# Mutating a minibinder against a DUF86 protein

The target is a DUF86 domain-containing protein from Armatimonadota, and the sequence used here may be just one domain of it.

Target sequence: MRPETAAALFDMSRAAERIAEVMYGVTLEGFRSQWIIQSAVERQFEILGEALVRVREFERPIYERIPDAAKIIGLRNIIIHGYDSVDPAILWAIVEDRLGELRALLEALLEEARKQGL

The starting binder is a helical miniprotein of 68 residues: GPLTPGQKYKRAVRQIREYLDRNFDPAWTEDDVVKIVLDRFPDSGVEEDNLVNAAAQLHHQFAAKAAQ

Here is the predicted structure of the unmutated complex.
Amino acid sequence: MRPETAAALFDMSRAAERIAEVMYGVTLEGFRSQWIIQSAVERQFEILGEALVRVREFERPIYERIPDAAKIIGLRNIIIHGYDSVDPAILWAIVEDRLGELRALLEALLEEARKQGL
Amino acid sequence: GPLTPGQKYKRAVRQIREYLDRNFDPAWTEDDVVKIVLDRFPDSGVEEDNLVNAAAQLHHQFAAKAAQ
Repeated sequence: MRPETAAALFDMSRAAERIAEVMYGVTLEGFRSQWIIQSAVERQFEILGEALVRVREFERPIYERIPDAAKIIGLRNIIIHGYDSVDPAILWAIVEDRLGELRALLEALLEEARKQGL
Repeated sequence: GPLTPGQKYKRAVRQIREYLDRNFDPAWTEDDVVKIVLDRFPDSGVEEDNLVNAAAQLHHQFAAKAAQ
């Protein structure tokens, strides 16, 4: 694994952890009503998507192991360029349904990097 | 003048929604809808990552509506 890939995976893991922390105990209705939490989560998805682009550029085989990668990069693009508004329910659904699997995989990939001295 | 990337994105979302309004199957998974969208809208002018995200969002909306 390349050092640049390991660094990107670490950025992803940190962003995903921050999303999980800020969303802990937050209901969908609570999320819809709290623009500050929405803004924080959107910023972390931007960081996550930017790091995914780097993983794809440096090591496509590792990129291909990451679930929902294209969807998250697409989300980041929409947030950054303002092509459309981002529905809070979509952000909520990713966090509720998909983030756990992503975090578990990132932990495994970072363990692989650590075993290689990265 | 020519459409901007944002205008192309909104046009693609509208076209996909129209297709799903007529054809959505509640048994379809998110991955099914993503595949359908990529197969049916190859000339949308929208980057693939953005189309995948749009397809996933529209699947969520249609699946939620079908569950009501």

The site on the target is largely helical. Ala70, Ile73, Gly74, Leu75, Ile78, Ala89, Ile90 and Ile94 contribute nonpolar surface, Arg56, Lys71 and Asn77 offer polar groups, and loops add Asp68, Tyr83, Asp84, Val86 and Asp87. The binder lays its third helix across this surface, with further contacts from the first and second.

All structures and binding outcomes here are computed by a structure prediction model, and none has been measured. Each trial makes one mutation in the reference, the best design up to that point.

## Trial 1: Glu30Tyr

Glu30Tyr gives a large predicted loss. Glu30, on the binder's second helix, forms a salt bridge with the target's Lys71 while lying close to the like charge of Asp68. Tyrosine removes that repulsion and still rests against Lys71, but it cannot form an ion pair. The salt bridge appears to be worth more than the repulsion costs.

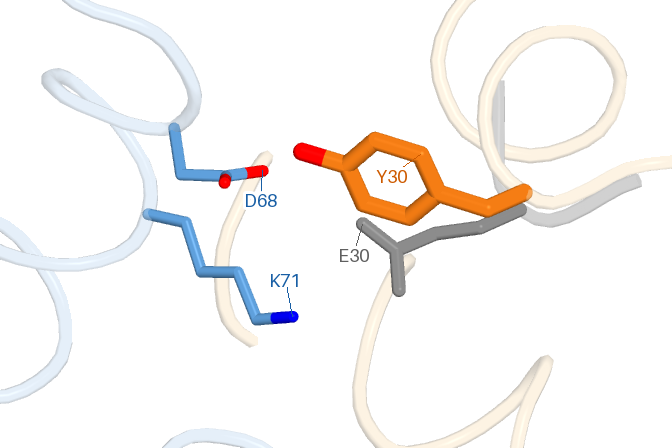
Glu30Tyr beside Asp68 and Lys71, with the old side chain in gray, the new one in orange and the target's residues in blue. Only one of the repeated predictions is pictured each time, with dashes for its possible hydrogen bonds; the discussion ignores those that don't recur across predictions.

## Trial 2: Gln57Tyr

With Gln57Tyr, the modelled interface deteriorates sharply. Gln57, on the third helix, touches the target's Ile90. The tyrosine reaches Gly74, Leu75 and Ile78 as well, but the pose shifts. On the binder's first helix, Pro5 loses the target's Tyr83, Tyr9 trades Ile78 and Tyr83 for Asn77 and His81, and Lys10 picks up Tyr83. The ring's extra contacts seem to come at the expense of the original fit.

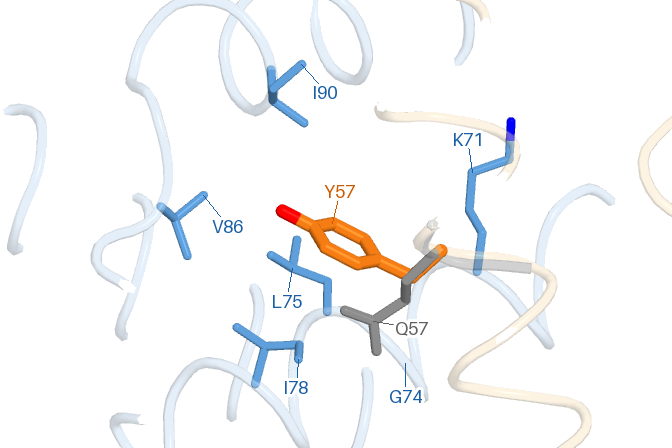
Gln57Tyr with Lys71, Gly74, Leu75, Ile78, Val86 and Ile90, the old binder superposed on the new pose.

## Trial 3: Gln57Ile

Gln57Ile makes a much poorer predicted binder. Isoleucine looks a natural partner for the target's Ile90, yet the binder can no longer be placed reliably. With tyrosine also disfavored, the position may need glutamine's flexibility or polar tip, although the Ile90 contact alone does not show why.

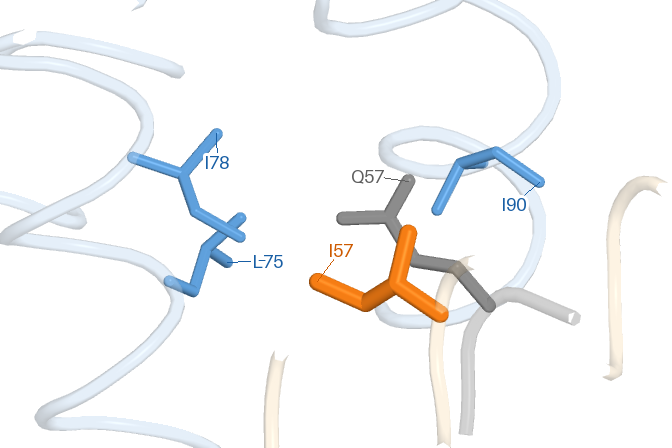
Gln57Ile with the target's Leu75, Ile78 and Ile90.

## Trial 4: Asp49Glu

Predicted affinity decreases steeply with Asp49Glu. Asp49, on the third helix, pairs with the target's Arg56 and lies against Ile73. Glutamate keeps the charge and adds only a methylene, but the model finds no dependable docking. Presumably the carboxylate has to sit at the shorter distance from the backbone.

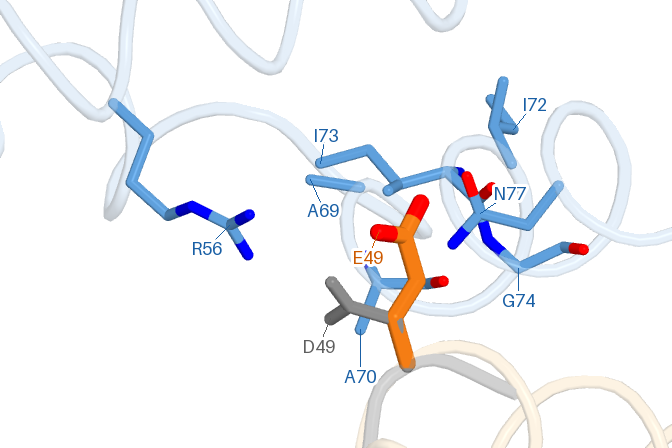
Asp49Glu superposed on the earlier pose, near Arg56, Ala70, Ile73 and Asn77.

## Trial 5: Asn50Thr

Asn50Thr gives a predicted gain. Asn50, on the third helix, touches and hydrogen-bonds to the target's Asn77. Threonine preserves the hydrogen bond and also nestles against Ile78 and Tyr83, probably because it carries a methyl group beside its hydroxyl. Elsewhere, the binder's Glu30 makes added contact with Lys71, and its Asp31 forms a salt bridge to the same lysine. This design becomes the reference.

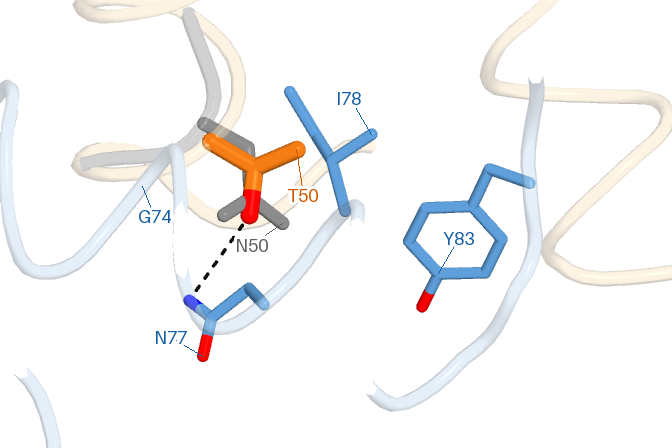
Asn50Thr among the target's Gly74, Asn77, Ile78 and Tyr83.

## Trial 6: Tyr9Gln

Tyr9Gln brings a heavy predicted loss. From the first helix, Tyr9 lies against the target's Ile78, Tyr83 and Asp84. With glutamine there, the placement of the binder becomes uncertain. A flexible amide is likely a poor substitute for a flat, rigid ring on this partly aromatic surface.

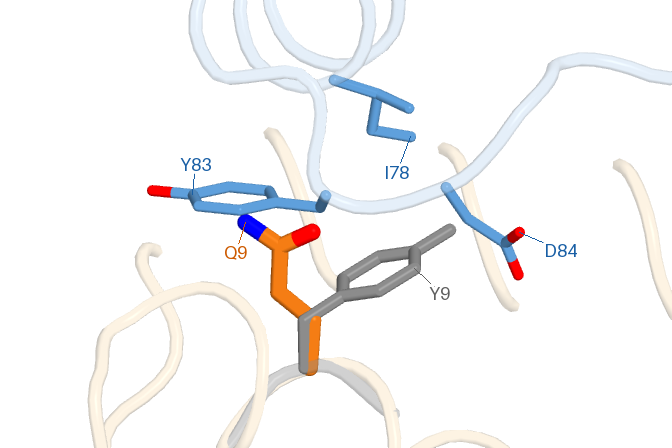
Tyr9Gln superposed on the earlier pose, facing Ile78, Tyr83 and Asp84.

## Trial 7: Gln57Thr

The Gln57Thr variant is a far poorer predicted binder. The reference glutamine contacts the target's Ile90, while threonine leaves no trustworthy pose to inspect. Like isoleucine, it is shorter and β-branched, which is less favorable in a helix. Polarity alone is evidently not enough, and the tyrosine, isoleucine and threonine results together suggest a need for a long, slender side chain.

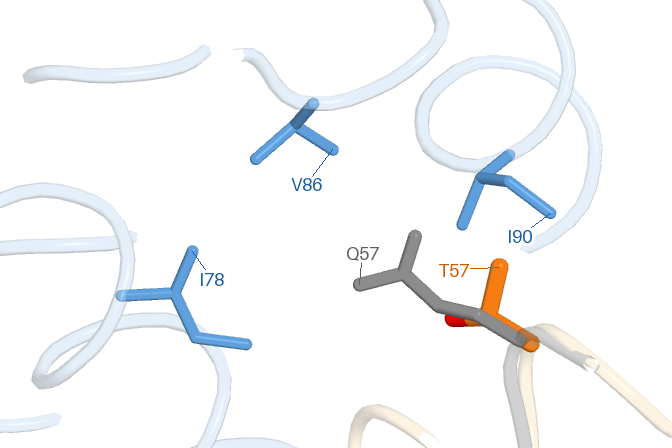
Gln57Thr superposed on the earlier pose, with Ile78, Val86 and Ile90.

## Trial 8: Val52Glu

Predicted affinity decreases with Val52Glu. Val52, on the third helix, sits against the target's Ala70 and Lys71. Glutamate loses Ala70 and touches Lys71 without forming a salt bridge. A new ion pair between the binder's Glu30 and the target's Arg98 does not make up the difference. The spot seems to suit a compact nonpolar group, despite the nearby lysine.

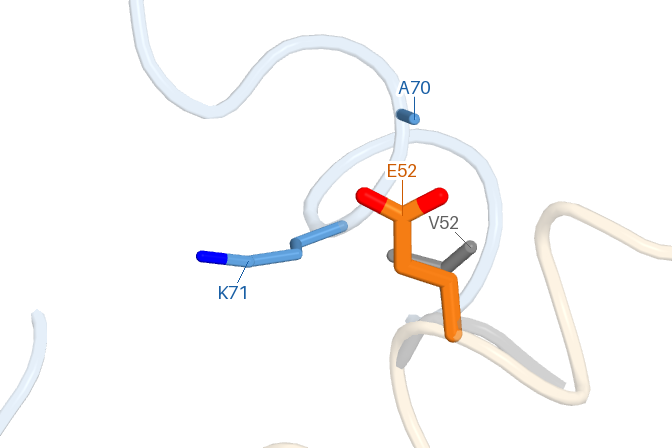
Val52Glu next to the target's Ala70 and Lys71.

## Trial 9: Glu47Arg

Glu47Arg causes the modelled interface to deteriorate severely. In the reference, Glu47 reaches from the loop before the third helix to hydrogen-bond with the target's Asn77. The arginine variant has no well-defined binding position. It swaps a hydrogen-bond acceptor for a bulky donor, and may also bring positive charge too near the target's Arg76.

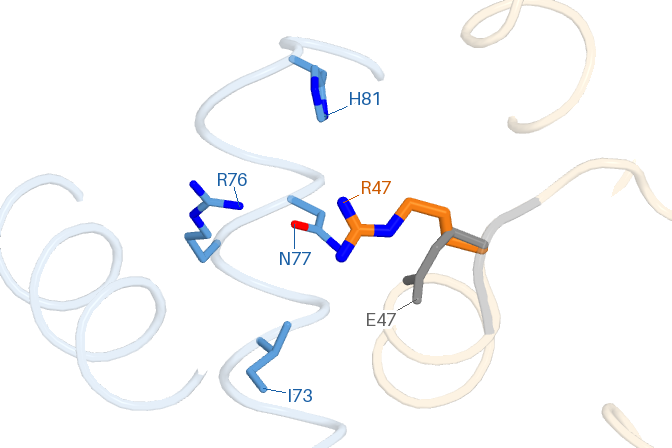
Glu47Arg superposed on the earlier pose, near Ile73, Arg76, Asn77 and His81.

## Trial 10: Glu30Lys

For Glu30Lys, the predicted loss is large. Lysine could in principle pair with the target's Asp68, but it gives up the salt bridge to Lys71 and would repel that residue instead. The model cannot settle on a complex. As with tyrosine, the likeliest cause is the missing negative charge.

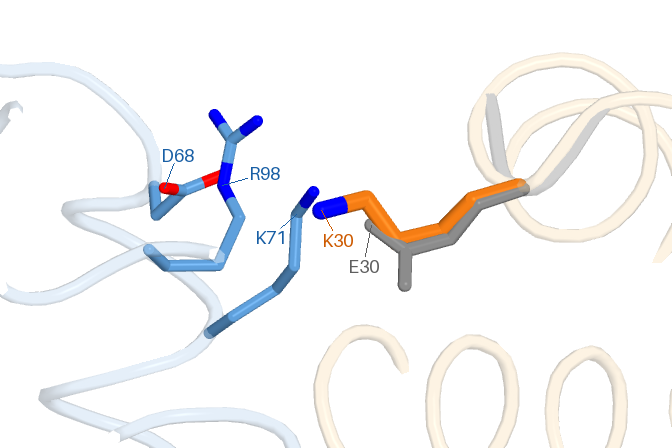
Glu30Lys superposed on the earlier pose, with Asp68, Lys71 and Arg98.

## Trial 11: Lys10Val

Lys10Val lowers predicted affinity considerably. Lys10, on the first helix, only grazes the target's Tyr83 and Asp84, yet with valine the docking is unreliable. Such light contact does not explain the result. Longer-range attraction to Asp84 may matter, or valine may disturb the helix.

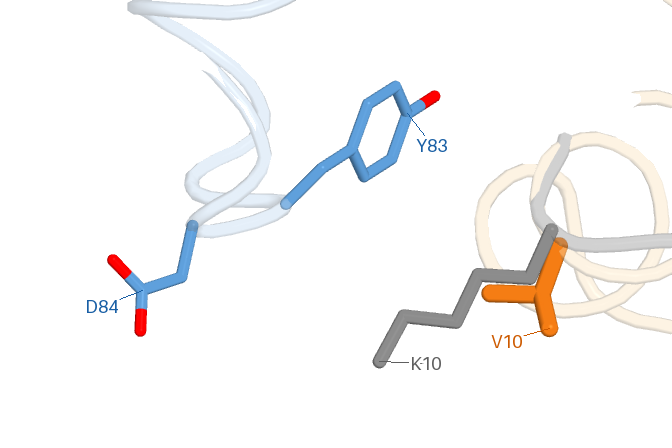
Lys10Val beside the target's Tyr83 and Asp84.

## Trial 12: Asn53Arg

Asn53Arg yields a much poorer predicted binder. Asn53, on the third helix, lies at the center of the interface. It hydrogen-bonds to the backbone of the target's Lys71 and touches that residue, Gly74, Leu75 and Ile78. No credible pose emerges with arginine, whose charge would probably be costly to bury on a mostly nonpolar surface beside a lysine.

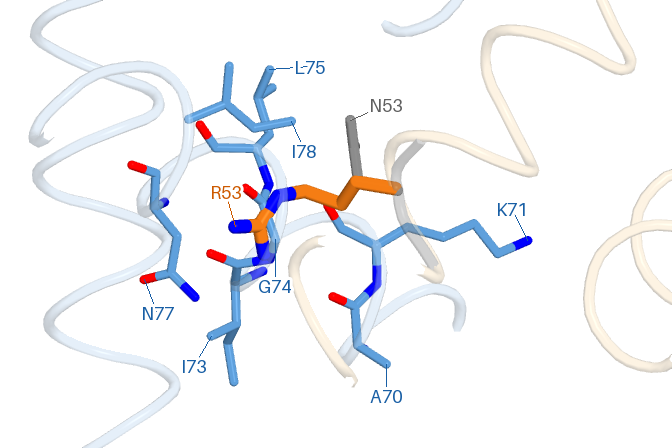
Asn53Arg superposed on the earlier pose, over Lys71, Gly74, Leu75, Ile78 and their neighbors.

## Trial 13: Glu30Arg

With Glu30Arg, predicted affinity decreases drastically. The glutamate's salt bridge to the target's Lys71 is no longer possible, and the binder's position is left in doubt. Tyrosine, lysine and arginine all remove the carboxylate and all fare badly, which suggests that Lys71 matters more than Asp68 in deciding the charge that belongs here.

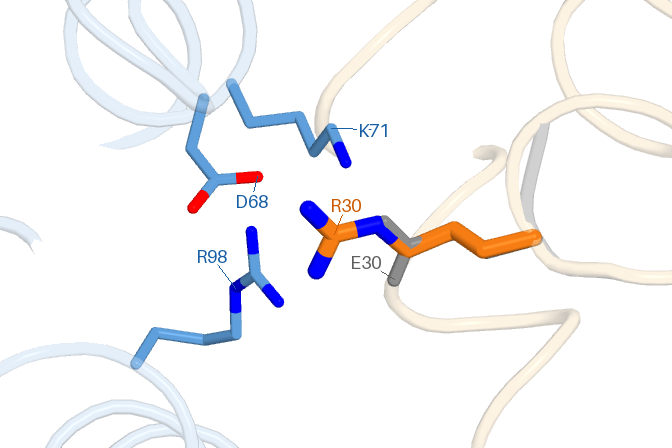
Glu30Arg superposed on the earlier pose, with Asp68, Lys71 and Arg98.

## Trial 14: Thr50Ser

Thr50Ser gives a predicted loss. Serine keeps the hydrogen bond to the target's Asn77 but no longer touches Ile78 or Tyr83. The binder's Asp31 also loses its salt bridge to Lys71, and Glu30 loses its added contact there. Since serine is threonine without the methyl group, this supports the idea that the methyl accounts for threonine's advantage.

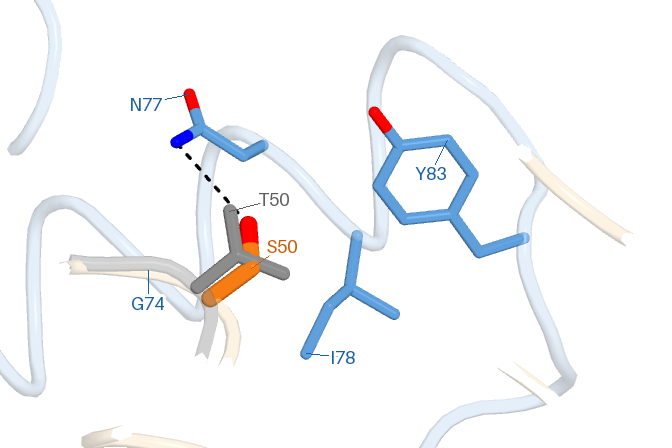
Thr50Ser among the target's Gly74, Asn77, Ile78 and Tyr83.

## Trial 15: Asn53Phe

With Asn53Phe, the modelled interface improves. Phenylalanine gives up the hydrogen bond to the backbone of the target's Lys71, but it keeps the contacts with Lys71, Gly74, Leu75 and Ile78 and extends to Val86 and Ile90. Gly74, having no side chain, plausibly leaves room for a ring among these nonpolar residues. Arginine's trouble here therefore looks more a matter of charge or shape than of size.

Elsewhere, the binder's Gln57 now touches the target's Asp87 and hydrogen-bonds to its backbone, and Lys10 settles against Asp84. The salt bridge from Asp31 to Lys71 disappears. This design, carrying Asn50Thr/Asn53Phe, becomes the reference.

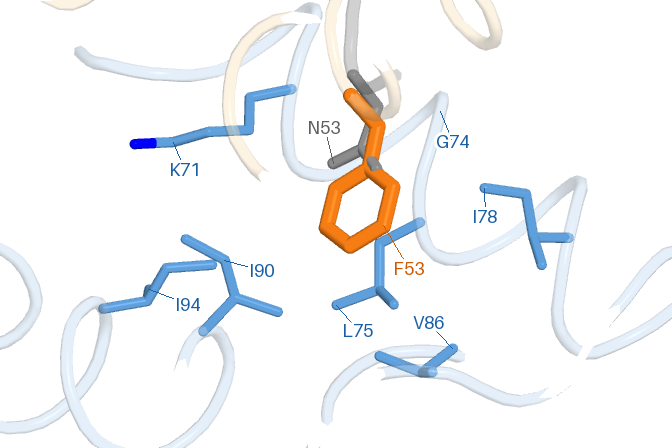
Asn53Phe surrounded by Lys71, Gly74, Leu75, Ile78, Val86, Ile90 and Ile94.

## Trial 16: Thr50Lys

The modelled interface deteriorates greatly with Thr50Lys. Lysine still touches the target's Asn77, Ile78 and Tyr83, but its hydrogen bond goes to Tyr83 instead of Asn77, and the binder's Phe53 loses Val86. Of the residues tried at position 50, only threonine both hydrogen-bonds to Asn77 and contacts Ile78 and Tyr83. That combination appears to be what counts.

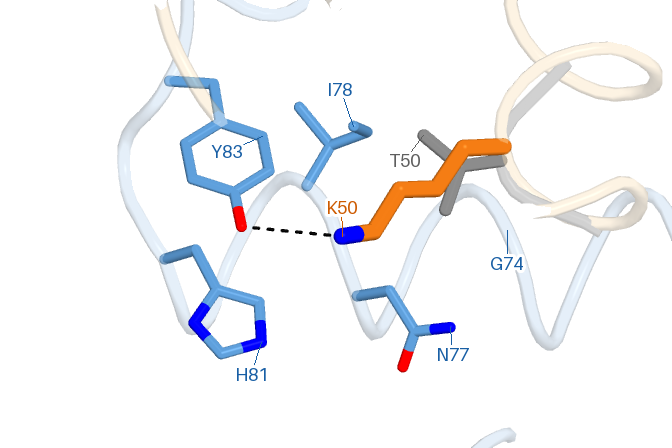
Thr50Lys with the target's Gly74, Asn77, Ile78, His81 and Tyr83.

## Trial 17: Tyr9His

Tyr9His leaves predicted affinity essentially unchanged. Histidine meets the same target residues as tyrosine: Ile78, Tyr83 and Asp84. The binder's Lys10 loses Asp84, Thr50 loses Tyr83 and Phe53 loses Val86, with little net effect. Set against the glutamine result, obtained on an earlier reference, this suggests that an aromatic ring is the important feature. The reference keeps Tyr9.

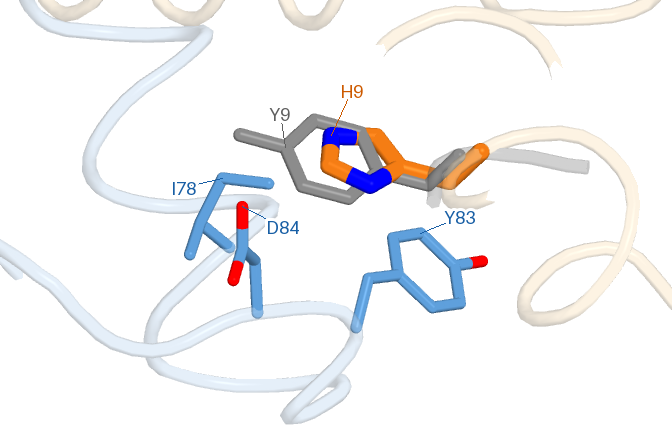
Tyr9His facing the target's Ile78, Tyr83 and Asp84.

## The final design

The best design overall is Asn50Thr/Asn53Phe, a far better predicted binder than the starting sequence, with a confidently modelled interface.

Final sequence: GPLTPGQKYKRAVRQIREYLDRNFDPAWTEDDVVKIVLDRFPDSGVEEDTLVFAAAQLHHQFAAKAAQ

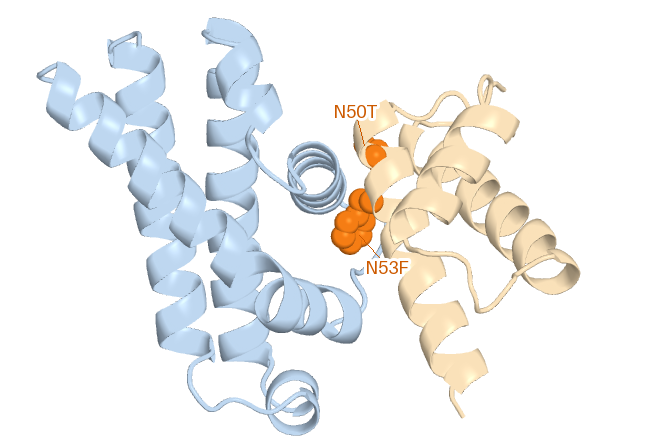
The whole final complex, with the target in pale blue, the binder in pale orange and the mutated side chains, Thr50 and Phe53, as orange spheres.

## What this target wants from a binder

The predictions favor a nonpolar center on the binder's third helix. Position 53 does best with phenylalanine, spread over the target's Gly74, Leu75, Ile78, Val86 and Ile90. Position 50 does best with threonine, which hydrogen-bonds to Asn77 while touching Ile78 and Tyr83. Valine at 52 covers Ala70, and on the first helix a tyrosine or histidine ring at 9 lies against Ile78 and Tyr83.

Around that center, they favor particular polar side chains: glutamate at 30 for the target's Lys71, aspartate at 49 for Arg56 and glutamate at 47 for Asn77. Glutamine is preferred at 57, where it reaches Ile90 and, in the final design, Asp87. Lysine is preferred to valine at 10, near Asp84, for less certain reasons.

The predictions argue against positive charge at binder positions 30, 47, 50 and 53, glutamate at 52, loss of the ring at 9, and aromatic or β-branched residues at 57. Even conservative mutations call for care, since adding a methylene at 49 or removing a methyl at 50 lowers predicted affinity.